The target was an HD domain-containing protein from Bacillota, and the sequence used here may be just one domain of it.

Target sequence: MSRLEKVREYVNDVLRRVPDPDFRVCGYSHLYGVSLMCVLIANKRGENVELLAIAGMLHDIYTFSAMDSKGHARKGAVMAREILTSMGIFSEDEIEMICGAIHNHGDKGGKHSPFDEVLIDADVLHHCFYDPEAGVFDREKERFEALKKEFGLI

The starting design was a helical minibinder of 93 residues: MDPELRRRILRVLRALAADPENMKERARALVRREGRRLGYSPDQIVQAQLALQDFVEDFIEAGPAESPEVREILREAAENPYLRRVFESVREV

Predicted structure:
């Protein structure tokens, strides 16, 4: 079983226990969706596909488990570190990379490492594509326009 | 800001802030009711629920007086794409 599949099993267990049915549906859709967007973007840019797929799966696990988004990027990074450490199948450098990306993913306006930028962009791309009739947040417009150009989308 | 929208937002925030122990559950219930009426997807409902909880918490911290902090909360709430329609549709909190 791959490390990504082991992370998916953990995330599925967390989401299965969420009492609110809308949070369960959104949790599966959002975490798996962002994970797939990470794979797409990481492949395009030559970044670490496995670690970014895992980062995508974990990035909002705090939000859905707590049903609360206050401080979610920082708290999510703390929760992800605990999960990855307890699994015992990741190096310290790998844990730092994943948790750093999660910690920074709420900052859509800043610039981060190429690895971190994949997760930020994956989150924006999934959010904008999930409901194509919804508007785009002001804070996401610049990234979304750049992503459309990068992938040849109109 | 539209004065009617401002009054609607204040009414919601005040009603939820008055019951801080149950605020999150009540905020989620309000958004679910209005979101279903408005045809929101599960994602839109969850995003609106999270946003409303955050705004109510900020409103509680700002205090009851109308301050620059409260005015900023109202401006941000009115501009939230998930919550604008909820605030416009709500009749009961």
């Amino acid at each position: 079983m791959s490390r990504l599949e082991k992370v998916r099993e953990y995330v599925n267990d967390v989401l299965r226990r969420v009492p609110d049915p809308d949070f369960r549906v959104c949790g599966y859709s959002h975490l798996y969706g962002v994970s797939l967007m990470c794979v797409l973007i990481a492949n395009k840019r030559g970044e670490n596909v496995e670690l970014l797929a895992i980062a995508g799966m974990l990035h909002d696990i705090y939000t859905f488990s707590a049903m609360d988004s206050k401080g979610h990027a920082r708290k999510g990074a703390v929760m992800a570190r605990e999960i990855l450490t307890s699994m015992g199948i990741f190096s310290e450098d790998e844990i730092e990379m994943i948790c750093g990306a999660i910690h920074n993913h709420g900052d859509k306006g800043g610039k981060h490492s190429p690895f971190d930028e994949v997760l930020i962009d994956a989150d924006v791309l999934h959010h904008c594509f999930y409901d194509p009739e919804a508007g785009v947040f002001d804070r996401e417009k610049e990234r979304f326009e750049a992503l459309k150009k990068e992938f040849g989308l109109i | 800001m539209d004065p009617e929208l401002r009054r609607r937002i204040l009414r919601v925030l005040r009603a939820l802030a008055a019951d801080p122990e149950n605020m999150k559950e009540r905020a989620r219930a309000l958004v679910r009711r209005e979101g279903r009426r408005l045809g929101y997807s599960p994602d839109q409902i969850v995003q609106a629920q999270l946003a409303l909880q955050d705004f109510v918490e900020d409103f509680i911290e700002a205090g009851p007086a109308e301050s620059p902090e409260v005015r900023e909360i109202l401006r941000e709430a009115a501009e939230n794409p998930y919550l604008r329609r909820v605030f416009e549709s709500v009749r009961e909190v």

The site combined helices and loops. At its middle lay the target's F23, C26 and T63, with a loop running from M67 to K70 on one side and Y130, D131 and F137 on the other. The target's D20, D22 and D68 gave the rim a good deal of negative charge. The binder laid its third helix across this surface, while its second helix and a later loop reached the edges.

All structures here were predicted, and every verdict on binding came from computation rather than measurement. Each variant was made from, and compared with, the best design up to that point, called the working design. Substitutions always refer to the binder.

## Variant 1: D43Y

The binder's D43, near the start of the third helix, rested against the target's C26 and Y130. Replacing it with tyrosine was computed to be favorable, and the variant became the working design.

Y43 kept those neighbors and also reached the target's H126. An aromatic ring probably suited this patch of sulfur and ring side chains better than a short carboxylate, which is costly to shield from water.

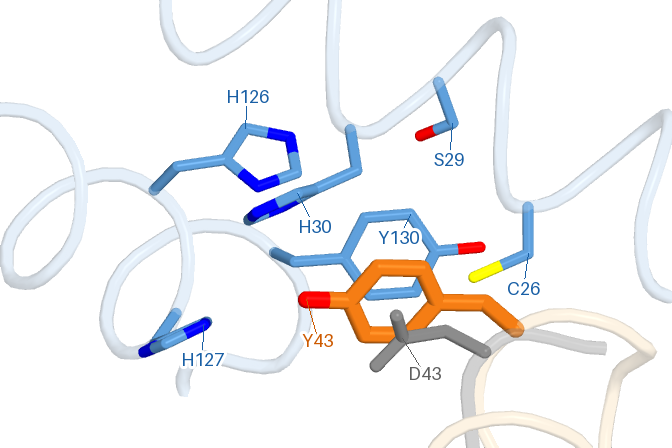
D43Y beside the target's C26, H30, H126, H127 and Y130, with the old side chain in gray, the new one in orange and target residues in blue. These views use one predicted model apiece and draw its polar contacts as dashes; some don't hold up in repeat predictions, and the text doesn't count them.

## Variant 2: P42V/A51E

Both positions lay in the binder's third helix, where P42 touched the target's D22 and V25 and A51 had no steady partner. The pair was predicted to boost binding, and both substitutions were carried forward alongside Y43.

V42 touched only D22, while E51 formed a salt bridge with the target's R139. The hydrogen bond to the target's D131 also passed from the binder's Q44 to S41. The new charge pair or a resettling of the helix's first turn might have helped, but neither substitution could be credited separately.

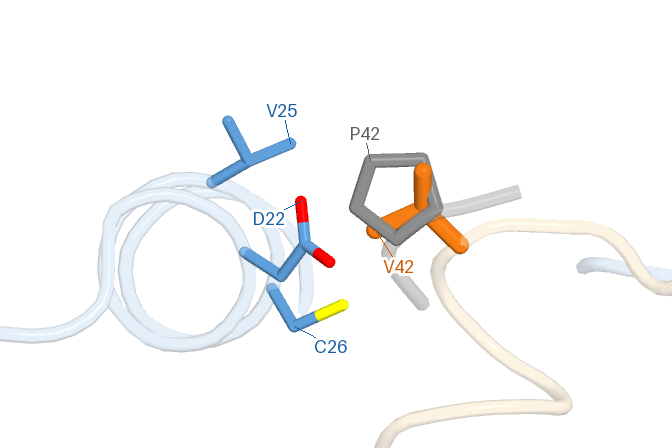
P42V with the target's D22, V25 and C26.

## Variant 3: Q49M

Q49, in the binder's third helix, only grazed the target's F23. Methionine here was predicted to be strongly deleterious.

The variant could not be placed on the target with confidence, so there were no new contacts to interpret. Methionine next to phenylalanine is ordinarily a reasonable match, and the faint original contact did not explain so large a drop.

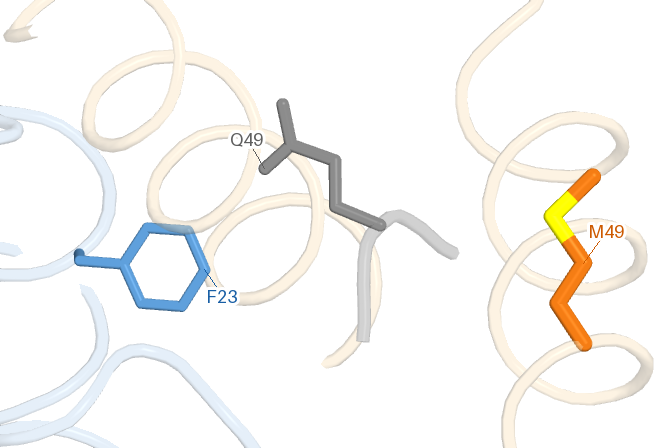
Q49M near the target's F23, with the variant laid onto the earlier design's pose.

## Variant 4: Q49M/A65G

This variant combined the substitution at Q49, on the fringe of the target's F23, with one at A65, a binder loop residue without a lasting target contact. It ranked far lower than the working design.

Again no reliable binding arrangement emerged. Since Q49M had done the same alone, little could be learned about the glycine.

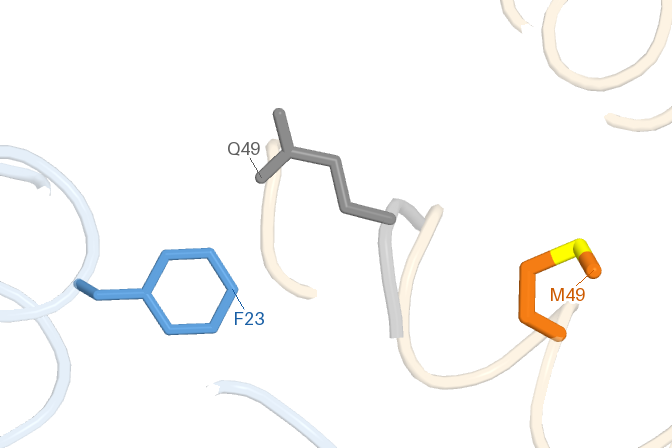
Q49M and the target's F23, with the variant superimposed on the earlier design's pose.

## Variant 5: Q47M

The binder's Q47 belonged to the third helix but made no consistent contact with the target. Methionine was predicted to be neutral, and it was not kept.

M47 settled against the target's F137. Elsewhere, the binder's R28 left the target's F23 for a salt bridge with D20, and Q49 packed more closely on F23. These shifts may have offset each other, or the added hydrophobic contact may have been worth little.

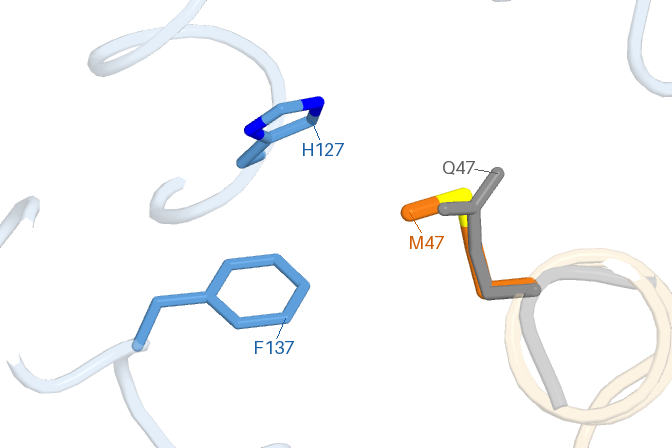
Q47M with the target's H127 and F137.

## Variant 6: Y82L

Y82, in a binder loop, leaned on the target's F137. With leucine in its place the variant ranked about the same, so the working design stayed as it was.

L82 had no steady contact with the target, while the binder's R36 picked up a salt bridge with the target's D22. The ring contact at this edge seemed dispensable, although the new salt bridge could have masked a cost.

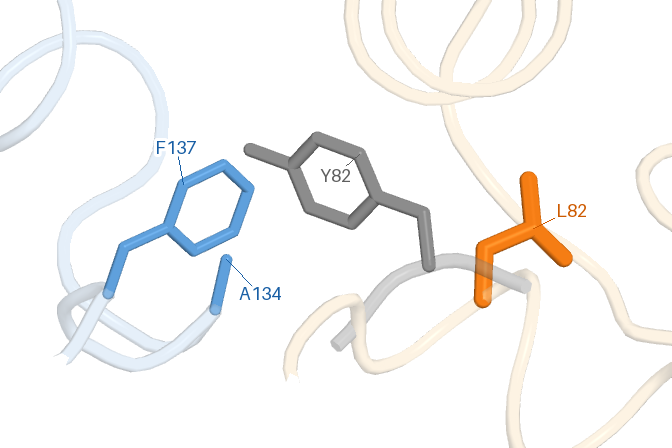
Y82L with the target's A134 and F137.

## Variant 7: Q53R

From the third helix, the binder's Q53 hydrogen bonded to the backbone of the target's M67. The predicted effect of arginine was negative.

R53 kept that bond and added packing and a salt bridge with the target's D68. However, the binder's K24 lost its own salt bridge to D68, R28 came off the target's F23, and D54 lost a hydrogen bond to the backbone of the target's K70. The longer side chain probably competed for an acid that already had a partner and disturbed its surroundings.

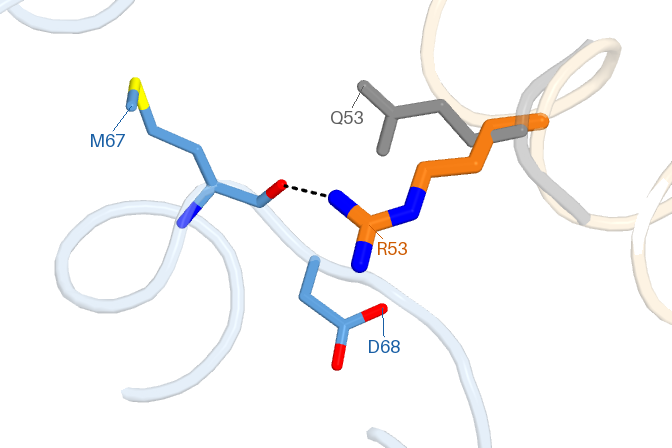
Q53R with the target's M67 and D68.

## Variant 8: P3E/A48G

Neither P3, in the binder's first helix, nor A48, in its third, had a steady target contact. Changing them together was computed to be highly unfavorable.

The new residues made no such contacts either, but the binder shifted on the target. Its K24, R28 and S41 lost their links to the target's D68, F23 and D131, respectively. Glycine tends to destabilize helices and may have loosened the main binding helix, though its effect was not separated from that of P3E.

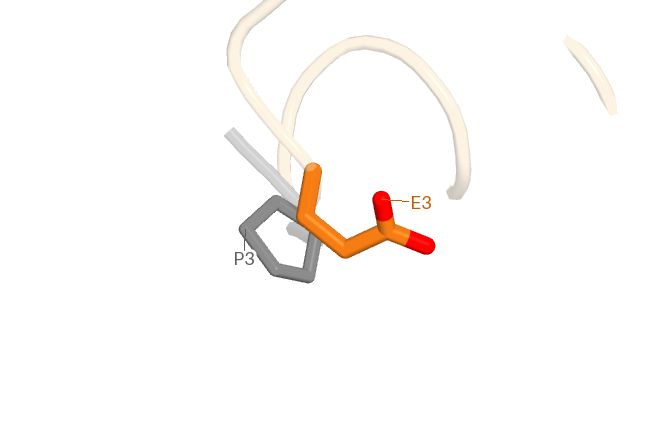
P3E, with the old binder laid onto the new pose and no target residue close enough to draw.

## Variant 9: Q49M/S89E

Here the substitution at Q49, which brushed the target's F23, was paired with one at S89, a residue of the binder's fifth helix with no regular target partner. The combination was predicted to diminish binding sharply.

The model gave no trustworthy placement, as with every variant carrying M49. The methionine was the likely cause, and S89E did not compensate for it.

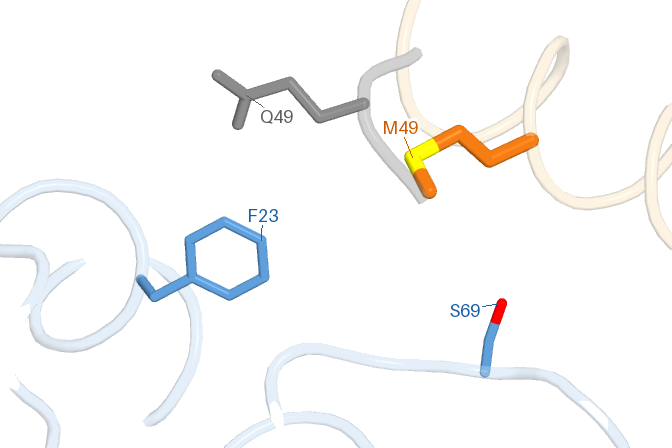
Q49M with the target's F23 and S69, the variant overlaid on the earlier design's pose.

## Variant 10: V42Y/L50F

The binder's V42 touched the target's D22, while L50, midway along the same helix, nestled among the target's F23, T63, D68 and S69. With aromatic residues at both positions, the variant ranked much lower.

Y42 still touched D22, and F50 kept the leucine's neighbors while reaching the target's F64. The binder's Y43 gained hydrogen bonds to the target's H30 and H126, but Q53 and D54 lost theirs to the backbone of the target's M67 and K70. The larger ring at position 50 may have pushed the helix away from that loop, although Y42 could share the blame.

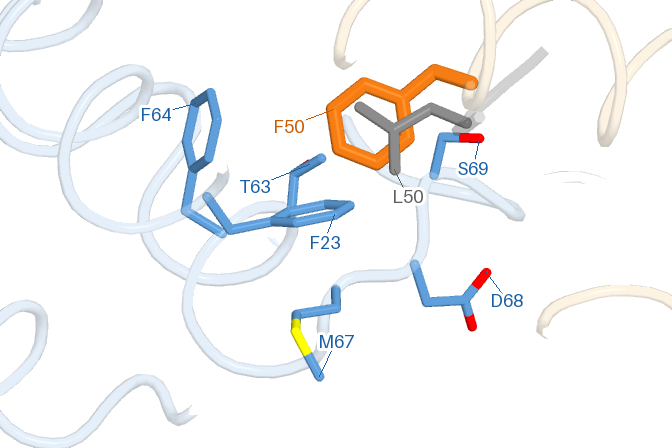
L50F among the target's F23, T63, F64, M67, D68 and S69.

## Variant 11: E51D

E51, in the binder's third helix, formed a salt bridge with the target's R139. Shortening it to aspartate left predicted binding essentially unchanged, and the glutamate stayed.

D51 no longer paired with R139 and only skimmed the target's F137. A salt bridge between the binder's E61 and the target's K70 also disappeared. Neither pair seemed essential, which argued against attributing the gain in variant 2 simply to the bridge with R139.

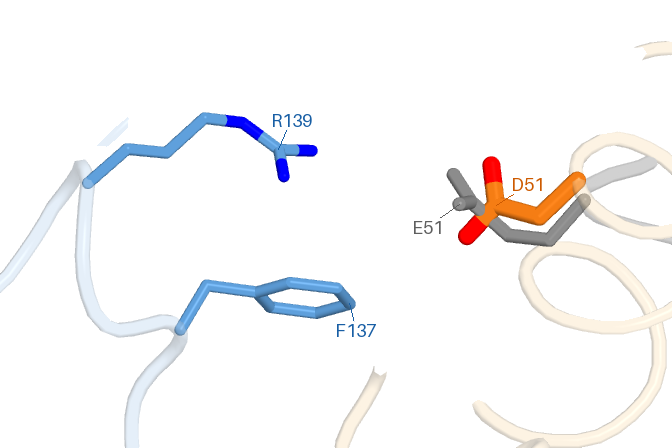
E51D with the target's F137 and R139.

## Variant 12: E76R/V86F

E76 and V86 sat in the binder's fourth and fifth helices, and neither held a contact with the target. The predicted effect of replacing both was strongly negative.

How this variant would sit on the target could not be confidently modelled. Interface contacts offered no explanation, but a charge reversal or a bulky ring might have upset the binder's own fold.

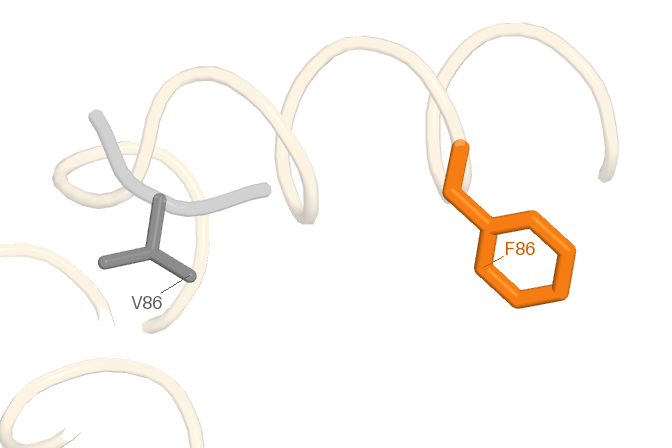
V86F, with the variant laid onto the earlier design's pose and no target residue near enough to draw.

## Variant 13: L50R/E61S

In the binder's third helix, L50 lay against the target's F23, T63, D68 and S69, and E61 paired with the target's K70. This double substitution was predicted to be deleterious.

R50 retained the packing except with D68 and reached the target's D60 to form a salt bridge, while S61 lost touch with the target. Because the E61 bridge had vanished without a clear penalty in variant 11, putting a charge into the leucine's sheltered position was the likelier problem. That remained an inference, as the substitutions were not tested separately.

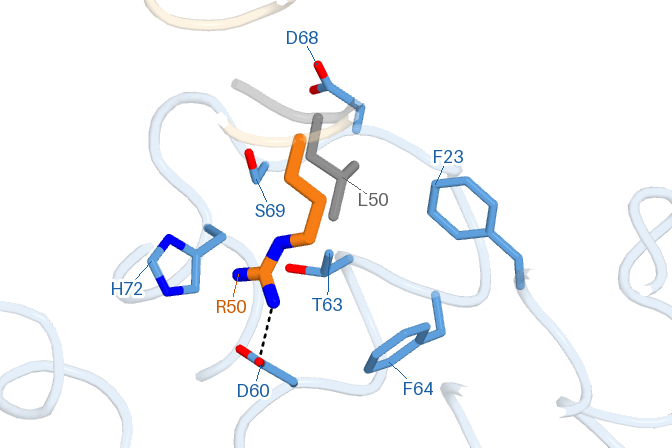
L50R with the target's F23, D60, T63, F64, D68, S69 and H72.

## Variant 14: R28K/D58S

R28, in the binder's second helix, lay on the target's F23, and D58, in the third, formed a salt bridge with the target's K70. The variant ranked lower than the working design.

K28 paired with the target's D20 instead, and S58 had no steady partner. R28 had made a similar move in the neutral variant 5, so losing the acid opposite K70 may have mattered more, though this variant could not settle the question.

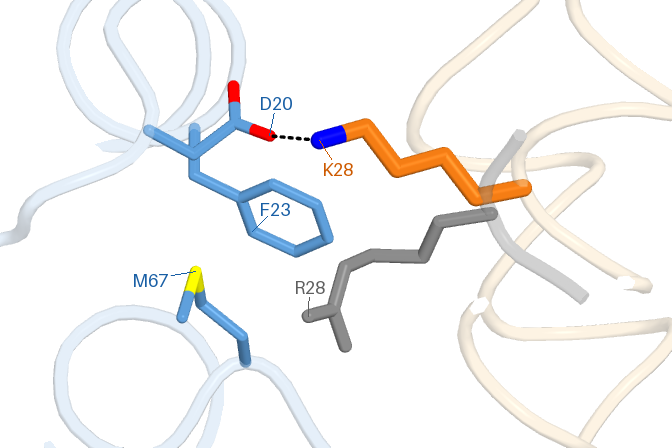
R28K with the target's D20, F23 and M67.

## Variant 15: L50E/E61Q

These substitutions again replaced the binder's L50, seated among the target's F23, T63, D68 and S69, and E61, the partner of the target's K70. They were computed to be very unfavorable.

E50 touched only F23 and S69, and Q61 made no lasting contact. A carboxylate beside a phenyl ring and near the acidic D68 was plausibly an even poorer fit than arginine, which had at least found an opposite charge. The accompanying change at position 61 kept this from being a clean comparison.

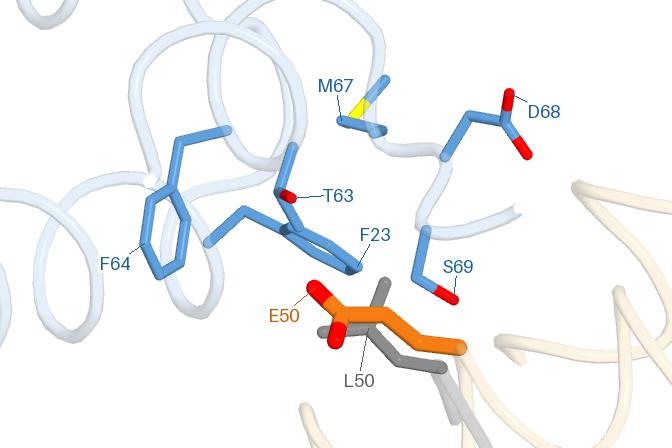
L50E among the target's F23, T63, F64, M67, D68 and S69.

## Variant 16: R32T/Y43R

The binder's R32, in the second helix, formed a salt bridge with the target's D20, while Y43 rested on the target's C26, H127 and Y130 in the working design's model. Replacing both was predicted to diminish binding.

T32 made no steady contact, and R43 kept C26 and Y130 but lost H127. Either loss could have contributed, and the result was consistent with the preference for tyrosine suggested by variant 1.

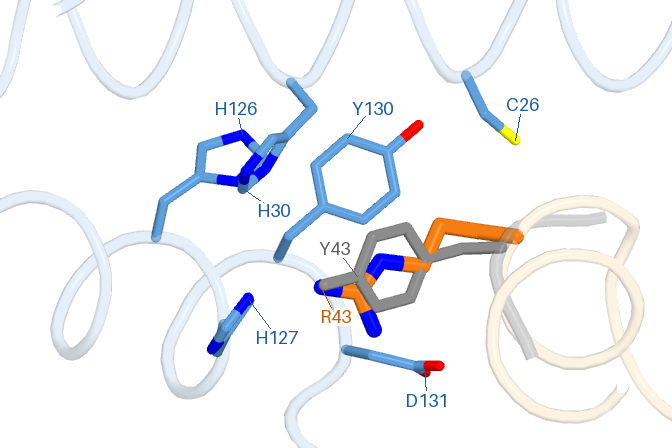
Y43R with the target's C26, H30, H126, H127, Y130 and D131.

## What the target wanted

The best design overall was variant 2, carrying P42V/D43Y/A51E. It ranked higher than the starting design, and its interface was predicted with confidence.

Final sequence: MDPELRRRILRVLRALAADPENMKERARALVRREGRRLGYSVYQIVQAQLELQDFVEDFIEAGPAESPEVREILREAAENPYLRRVFESVREV

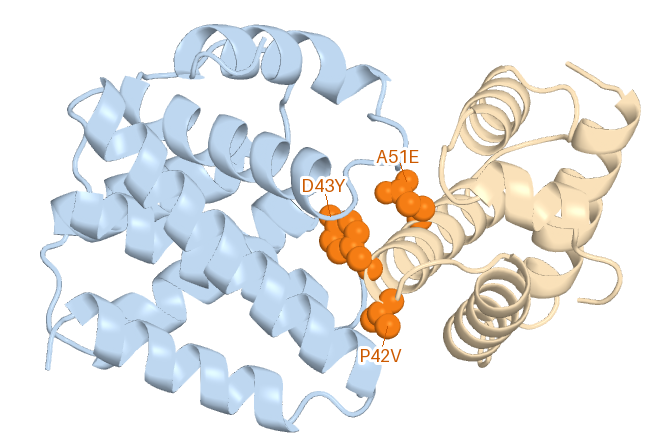
The whole final complex, with the target in pale blue, the binder in pale orange and the side chains that differ from the start as orange spheres.

The predictions favored a binding helix with uncharged side chains at its center. Tyrosine at binder position 43, against the target's C26, H127 and Y130, was the only gain traced to a single substitution. V46, never varied, covered the target's F23 and C26. Position 50 appeared to suit a medium-sized aliphatic residue, since every variant replacing its leucine with an aromatic or charged one ranked lower, though always with another substitution present.

Around that center, the models favored glutamine over arginine at position 53, facing the backbone of the target's M67. They also supported, less directly, keeping the binder's K24 opposite the target's D68, R32 opposite D20, and D58 opposite K70. V42 and E51 were predicted to be beneficial as a pair, while the edge near the target's F137 and R139 tolerated changes at positions 47, 51 and 82.

The clearest thing to avoid was methionine at position 49. The predictions also cautioned against crowding or charging position 50, and against the pairs P3E/A48G and E76R/V86F, whose original residues made no steady target contact at all. An added contact offered little in these models when it displaced the ones already there.